The target is a bacterial Xcc1710-like domain-containing protein, possibly a single domain of it. The site is mostly helical, with neighboring strand and loop residues, and the binder is a nanobody.

Target sequence: MRFTLEGDANRYLITRYGPGWINVNEREFHQSLLVSPEKIIADWPPQSLADCTESHFAAIAVLEPEIVLLGTGTRQQFPHPRLLRPLISQGIGVETMDTAAACRTYNIVMLENRRVVAALMMIGA

Starting nanobody: QLQLVESGGGLVQAGGSMRLSCAASRNITNYIMGWHRQAPGKQRELVAKIFEGFTYYADSVKGRFTISRDNTKNTVYLQMNSLKVEDTAVYYCAAQDVDTYEDYWGQGTQVTVSS

Co-folded model of the target and the binder:
């Protein structure tokens, strides 16, 4: 059965992914990115959780999401709660998981018409 | 303490354009900068905000308004195009420190759109 987005033909979907790459619609990405239904931000700086600062999450908060799906790469890693303060202080939900799970969950949440941002670090080779 | 001073407001005809400026008293690199507005008898609403190139726009202004910043001049801009009578409000510049979460507000500048 062909999948069809109701009400918004221009929304971004994560269509495929693998080690070192993620496809959003027809575009392939090789570095950490933010994906939302309305935009792709291909230059989100941290390539791993160890690179993250509070400012990286403050940037995500600007997008006014209801929920952030943090894909931490090959395996789920747990960010220090201090890193997530810019999101938590705004009442934004945060779910951490491995990047493959984040990609799948993003598509489900996006189809529910919720304001979601997937913050995705690449799966290692 | 961060001080914000808005300028550029005034009277403009519907369909026209106007650019608001917000001058900050110090470097704004680590602040989420934004514009809010308050029409008579209504609550203040978020119009747009910007941090490190990330932007947000309220649905009522998408495609018509553009927020930008010049960190070398410590200034934030709101370019308003295709103005409507409904855009009539006092426009406030706002800043939030990303480290402390303190909020700072300007005194506001009046924008009046006539038909």
């Amino acid at each position: 059965m062909r999948f069809t987005l109701e009400g918004d033909a221009n929304r971004y979907l994560i269509t495929r992914y693998g080690p070192g790459w993620i496809n959003v619609n027809e575009r392939e990405f090789h570095q950490s990115l933010l994906v939302s239904p309305e935009k792709i931000i291909a230059d989100w700086p941290p390539q791993s959780l160890a690179d993250c600062t509070e400012s990286h999450f403050a940037a995500i908060a600007v997008l006014e999401p209801e929920i952030v799906l943090l894909g931490t790469g090959t395996r789920q890693q747990f960010p220090h709660p201090r890193l997530l303060r810019p999101l938590i202080s705004q009442g934004i939900g945060v779910e951490t998981m491995d990047t493959a799970a984040a990609c799948r969950t993003y598509n489900i949440v996006m189809l529910e018409n919720r304001r979601v941002v997937a913050a995705l670090m690449m799966i290692g080779a | 303490q961060l001080q914000l001073v808005e300028s550029g407001g005034g009277l403009v005809q519907a369909g026209g354009s106007m650019r608001l400026s917000c001058a900050a008293s110090r470097n704004i690199t680590n602040y989420i900068m934004g514009w809010h507005r308050q029409a008579p008898g209504k609550q203040r609403e978020l119009v747009a905000k910007i941090f490190e190139g990330f932007t947000y726009y309220a649905d009522s202004v998408k495609g018509r308004f553009t927020i930008s910043r010049d960190n070398t001049k410590n200034t934030v801009y709101l370019q308003m195009n295709s103005l409507k009578v409904e855009d009539t409000a006092v426009y406030y510049c706002a800043a939030q420190d990303v480290d402390t979460y303190e909020d700072y507000w300007g005194q506001g500048t009046q924008v009046t759109v006539s038909s």

All structures and effects on binding are computed estimates, untested by experiment. Numbering runs sequentially along each chain, not by an antibody scheme. Mutations are always in the binder, and each variant is compared with the template, the best design so far.

## Variant 1

In CDR2, E52 grazes target S55, and T55 grazes target K39, V62 and L63. True or false: E52D+T55R is predicted to bind less tightly than the template.

Result: False; predicted binding is roughly equal. Both new side chains stay peripheral, which may explain the tolerance.

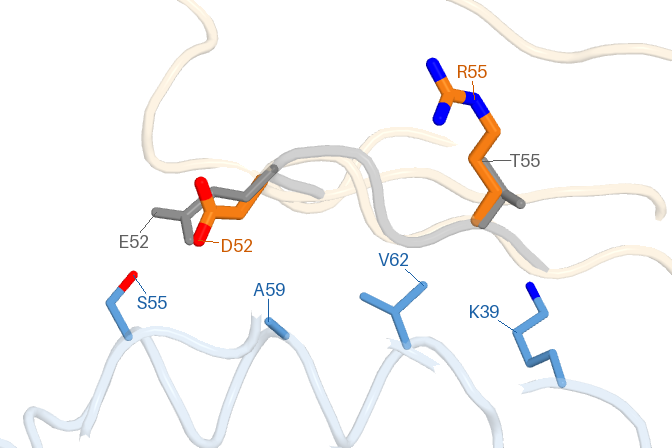
E52D+T55R near target K39, S55, A59 and V62, with old side chains gray, new ones orange and target residues blue. These views use one predicted model apiece and draw its polar contacts as dashes; the discussion ignores those that don't recur across predictions.

## Variant 2

F54 in CDR2 rests against target L34, I41, A59 and V62, and V98 in CDR3 against target A58. Does F54W+V98A impair predicted binding?

Result: Yes, severely. No reliable binding pose emerges. Tryptophan may crowd the nonpolar patch, or alanine may be too short to reach A58.

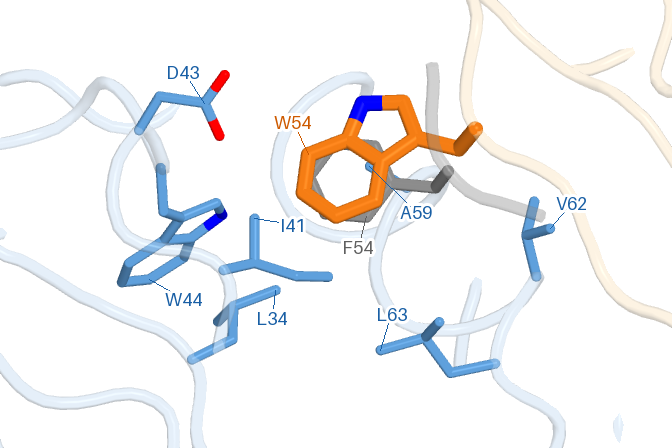
F54W among target L34, I41, A59 and V62.

## Variant 3

In CDR2, F51 covers target S55, A58, A59 and V62, while Y56 meets target V62 and E64. Is F51S+Y56I expected to enhance or reduce affinity?

Result: It is expected to reduce it greatly. The binder cannot be placed with confidence, plausibly because two rings covering the helix are gone.

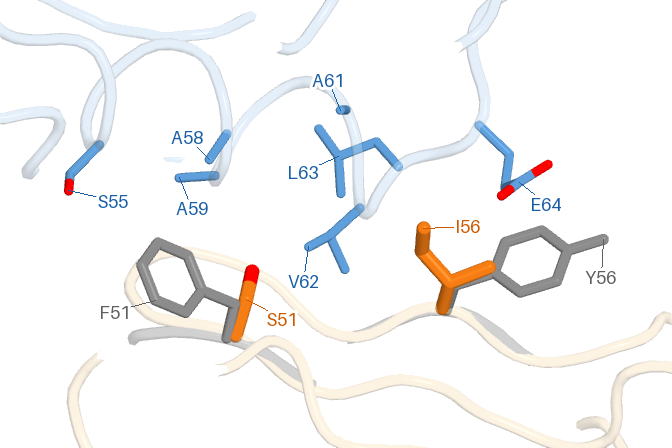
F51S+Y56I laid onto the template's pose, near target A58, V62 and E64.

## Variant 4

F54Y+V98D adds a hydroxyl to the ring facing target I41 and replaces the valine on target A58 with an acid. Does it improve modelled complementarity?

Result: No, predicted binding worsens. The pose is uncertain, but a charge against alanine's methyl group could be costly.

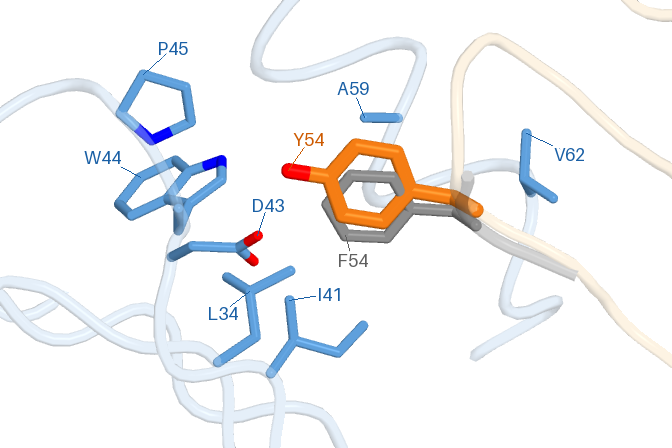
F54Y near target I41, D43, A59 and V62.

## Variant 5

F54Y+Y56R changes two CDR2 rings that both touch target V62. Is it likely to reinforce the interaction?

Result: No, it is predicted to undermine it. With no dependable pose, lost aromatic packing at binder position 56 is only a possible cause.

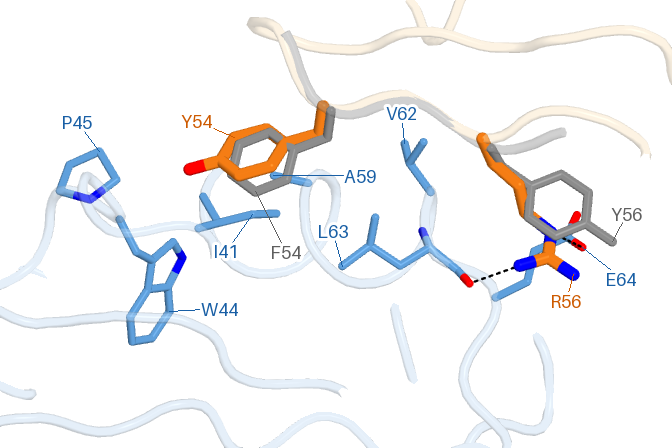
F54Y+Y56R beside target I41, V62 and E64.

## Variant 6

F54Y+Q96T alters the ring on the nonpolar patch and a CDR3 glutamine that hydrogen-bonds to target Q90. True or false: this variant is predicted to bind less tightly.

Result: False; it is predicted to bind more tightly and becomes the template. Y54 keeps target I41, A59 and V62 but loses L34, and T96 makes no steady contact. These contacts do not explain the gain, though they suggest tyrosine fits here.

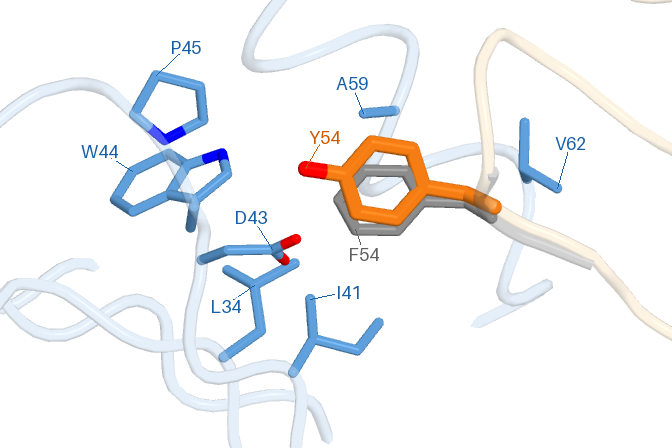
F54Y with target L34, I41, A59 and V62.

## Variant 7

In CDR3, V98 touches target A58, while Y101 hydrogen-bonds to target E54 and lies against R85, P86 and S89. Does V98I+Y101E impair predicted binding?

Result: No, it improves it, and both mutations join the template. I98 reaches target S55 as well as A58, and E101 touches target R85 and S89, forming a salt bridge with R85. Either fuller packing or charge pairing could be responsible.

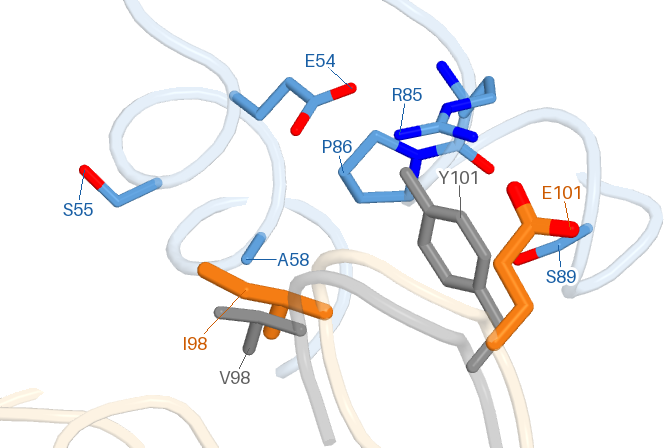
V98I+Y101E near target S55, A58, R85 and S89.

## Variant 8

K49 in CDR2 lies against target V62 and pairs with E64, while binder E101 pairs with target R85. Is K49Y+E101W expected to raise or lower affinity?

Result: It is expected to lower it sharply. No convincing pose is found, perhaps because bulky neutral rings replace two salt-bridging side chains.

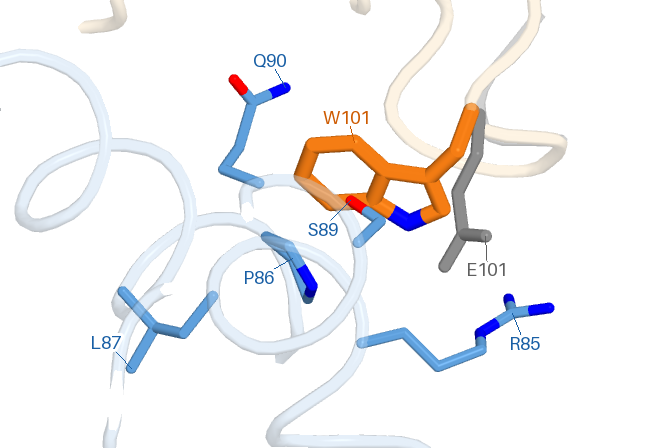
E101W laid onto the template's pose, near target R85, P86 and S89.

## Variant 9

D99 in CDR3 makes a backbone hydrogen bond to target R85, with its side chain near target E54. Does D99K improve modelled complementarity?

Result: Yes, predicted binding improves, and D99K is carried forward. The backbone bond persists and K99 adds no salt bridge, so the likely benefit is relief of repulsion between two acids.

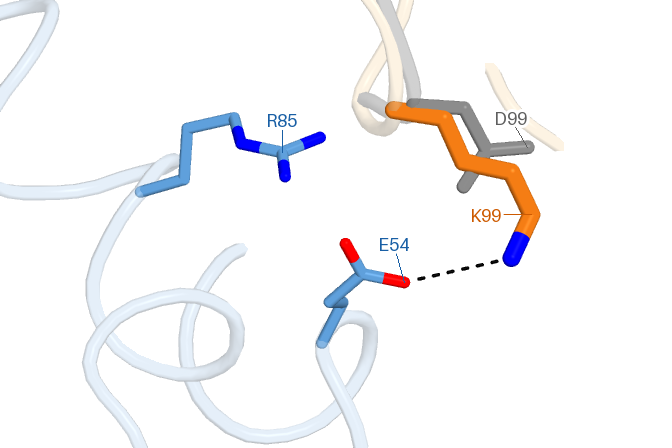
D99K beside target E54 and R85.

## Variant 10

I32 in CDR1 contacts target A58 and V62, and Y54 contacts target I41, A59 and V62. Is I32E+Y54H likely to reinforce the interaction?

Result: No, it is predicted to undermine it badly. The pose becomes unreliable; more polar side chains probably suit this hydrophobic surface poorly.

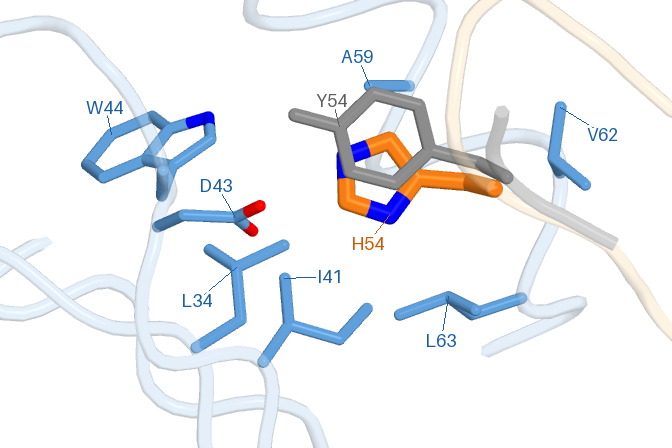
Y54H laid onto the template's pose, near target I41, A59 and V62.

## Variant 11

Binder E52 only brushes target S55. True or false: E52N is predicted to bind less tightly than the template.

Result: True, predicted binding is weaker. N52 still brushes S55, while binder I32 loses target A58. A small shift in seating is possible, but the local contacts offer no explanation.

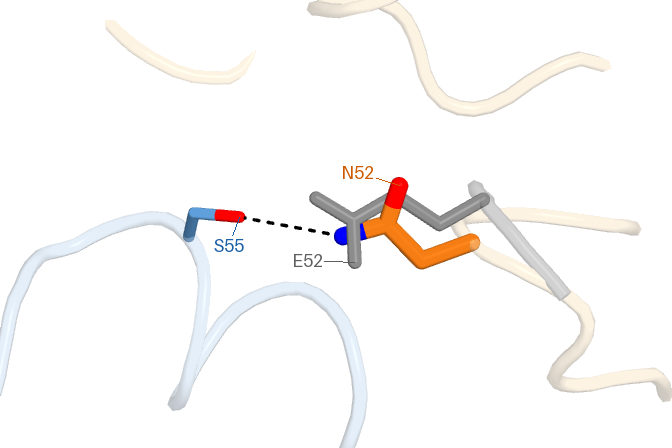
E52N beside target S55.

## Variant 12

Y31 in CDR1 has no lasting target contact, whereas I98 touches target S55 and A58. Does Y31F+I98V impair predicted binding?

Result: Yes, it does. V98 no longer reaches S55, and binder I32 loses target A58. The shorter side chain is a plausible cause, although Y31F may contribute.

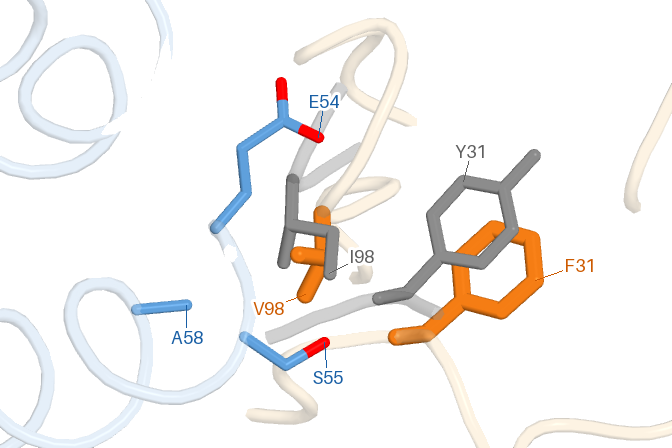
Y31F+I98V with target E54, S55 and A58.

## Variant 13

Binder T96 makes no steady contact, and T96Q restores the starting glutamine. Is it expected to enhance or reduce affinity?

Result: It is expected to do neither, so the template keeps T96. Q96 hydrogen-bonds to target S89 and Q90, and binder I98 gains target E54, but binder F51 loses target A59. The new bonds may merely replace bonds to water. This also hints that F54Y drives the gain in variant 6.

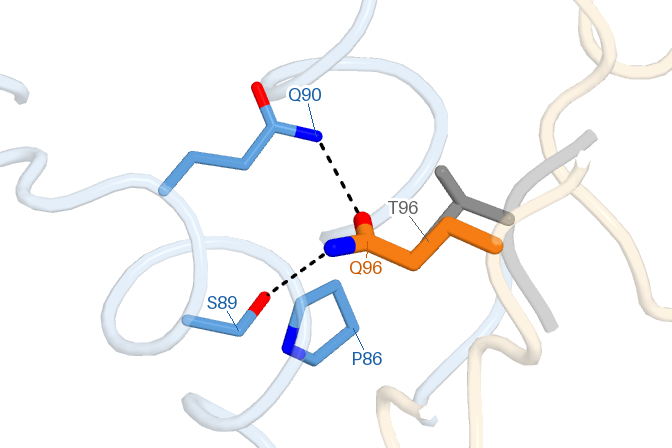
T96Q near target P86, S89 and Q90.

## Variant 14

E52 skims target S55, and E101 rests on target R85 and S89, without a salt bridge in the current template. Does E52S+E101D improve modelled complementarity?

Result: No, predicted binding worsens. S52 makes a backbone hydrogen bond to target R2, and D101 forms a salt bridge with R85 and a hydrogen bond with S89. Binder I32 loses target A58, which may outweigh these and other gains.

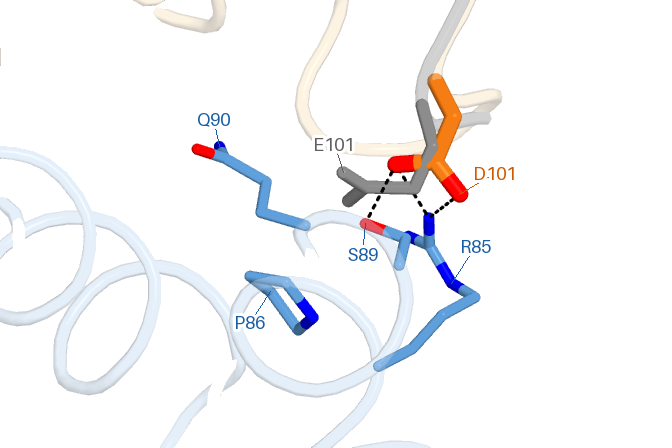
E101D beside target R85 and S89.

## Variant 15

F51 spans target S55, A58, A59 and V62, and Y56 lies on target V62, L63 and E64. Is F51M+Y56N likely to reinforce the interaction?

Result: No, it is predicted to weaken it greatly. M51 touches the same residues, and N56 hydrogen-bonds to E64 and the V62 backbone. However, binder I32 loses target A58, and framework L46 loses target E64. Flexible or small polar side chains seem poor substitutes for broad rings.

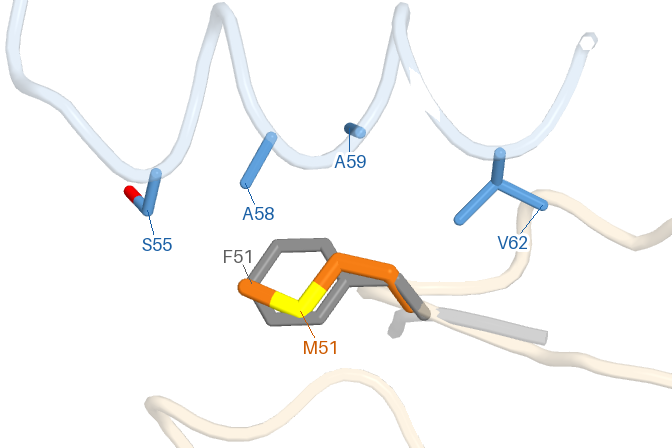
F51M against target S55, A58, A59 and V62.

## Variant 16

I32 sits on target A58 and V62, with E52 at the edge near target S55. True or false: I32L+E52D is predicted to bind less tightly.

Result: True, and the predicted loss is large. D52 gains a salt bridge with target R2, but L32 loses A58 and binder F51 loses V62. Since variant 1 tolerates E52D, suspicion falls on leucine's different branching.

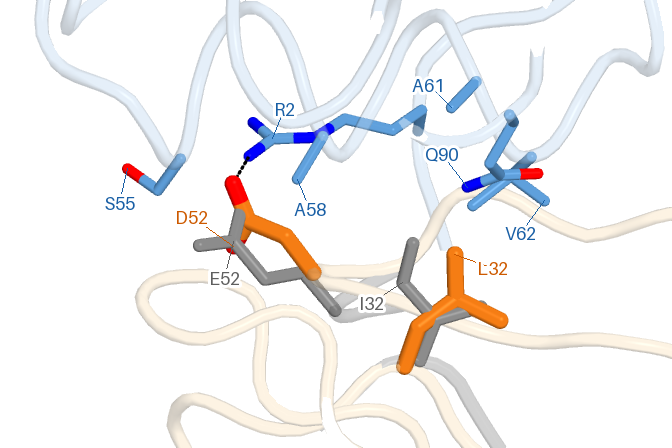
I32L+E52D near target R2, S55, A58 and V62.

## Variant 17

I98L moves a branch in the side chain touching target S55 and A58. Is it expected to raise or lower affinity?

Result: It is expected to lower it. L98 gains a backbone hydrogen bond to target R85, and binder E101 regains its salt bridge, but L98 loses S55 and binder I32 loses A58. Shape appears to matter more here than added polar bonds.

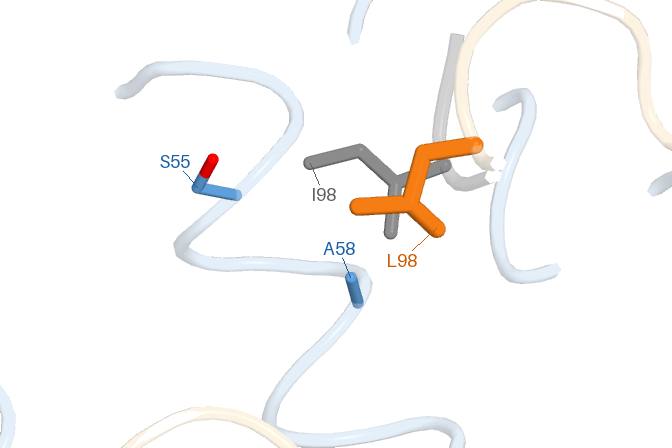
I98L beside target S55 and A58.

## Variant 18

K49V puts a short nonpolar side chain where lysine touches target V62 and pairs with E64. Does it improve modelled complementarity?

Result: No, predicted binding is far worse, with no trustworthy pose. This single mutation isolates K49, whose charge and reach probably both matter.

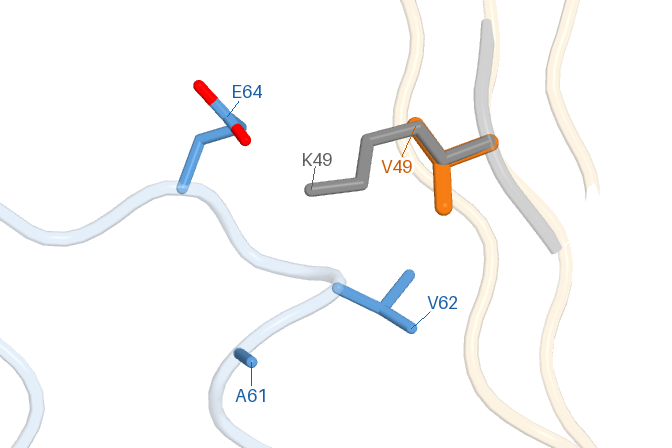
K49V laid onto the template's pose, near target A61, V62 and E64.

## Variant 19

K49D+E101M changes the lysine paired with target E64 and the glutamate on target R85 and S89. Is it likely to reinforce the interaction?

Result: No, it is predicted to undermine it severely. The binder's placement is uncertain, but D49 would plausibly repel E64. The effect of E101M cannot be separated.

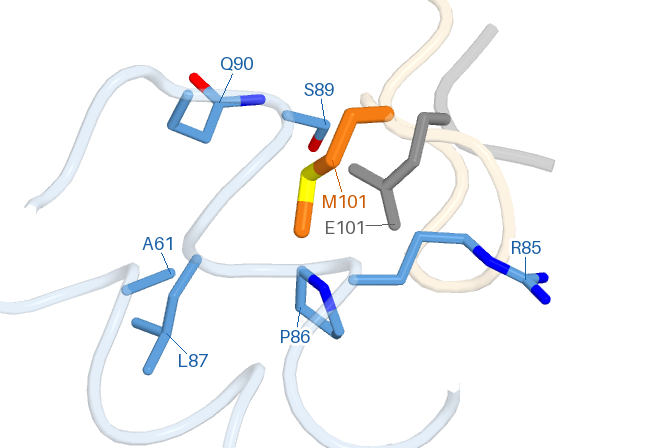
E101M laid onto the template's pose, near target R85, P86 and S89.

## The final design

The overall best is variant 9, carrying F54Y+Q96T+V98I+D99K+Y101E. It is predicted to bind far better than the start, with moderate confidence in its modelled interface.

Final sequence: QLQLVESGGGLVQAGGSMRLSCAASRNITNYIMGWHRQAPGKQRELVAKIFEGYTYYADSVKGRFTISRDNTKNTVYLQMNSLKVEDTAVYYCAATDIKTEEDYWGQGTQVTVSS

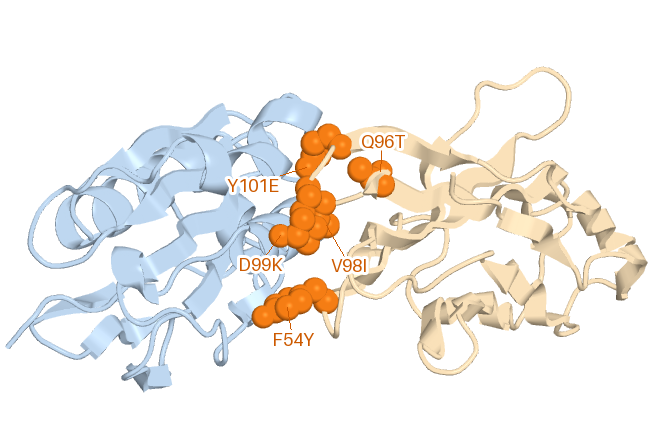
The final complex, with the target pale blue, the binder pale orange and side chains that differ from the start as orange spheres.

The predictions favor close nonpolar packing around target A58, A59 and V62, supplied by binder rings F51, Y54 and Y56 and isoleucines I32 and I98. Around that core, they favor binder K49 opposite target E64, and lysine over aspartate at binder position 99, near target E54. Binder E101 appears to suit target R85, though it is never changed alone, and glutamate is preferred to asparagine at binder position 52.

The predictions argue against replacing K49, removing the rings, putting acids on the nonpolar patch, or reshaping either isoleucine. Tryptophan at binder position 54 is also suspect. Extra hydrogen bonds and salt bridges are not expected to compensate when the core packing loosens.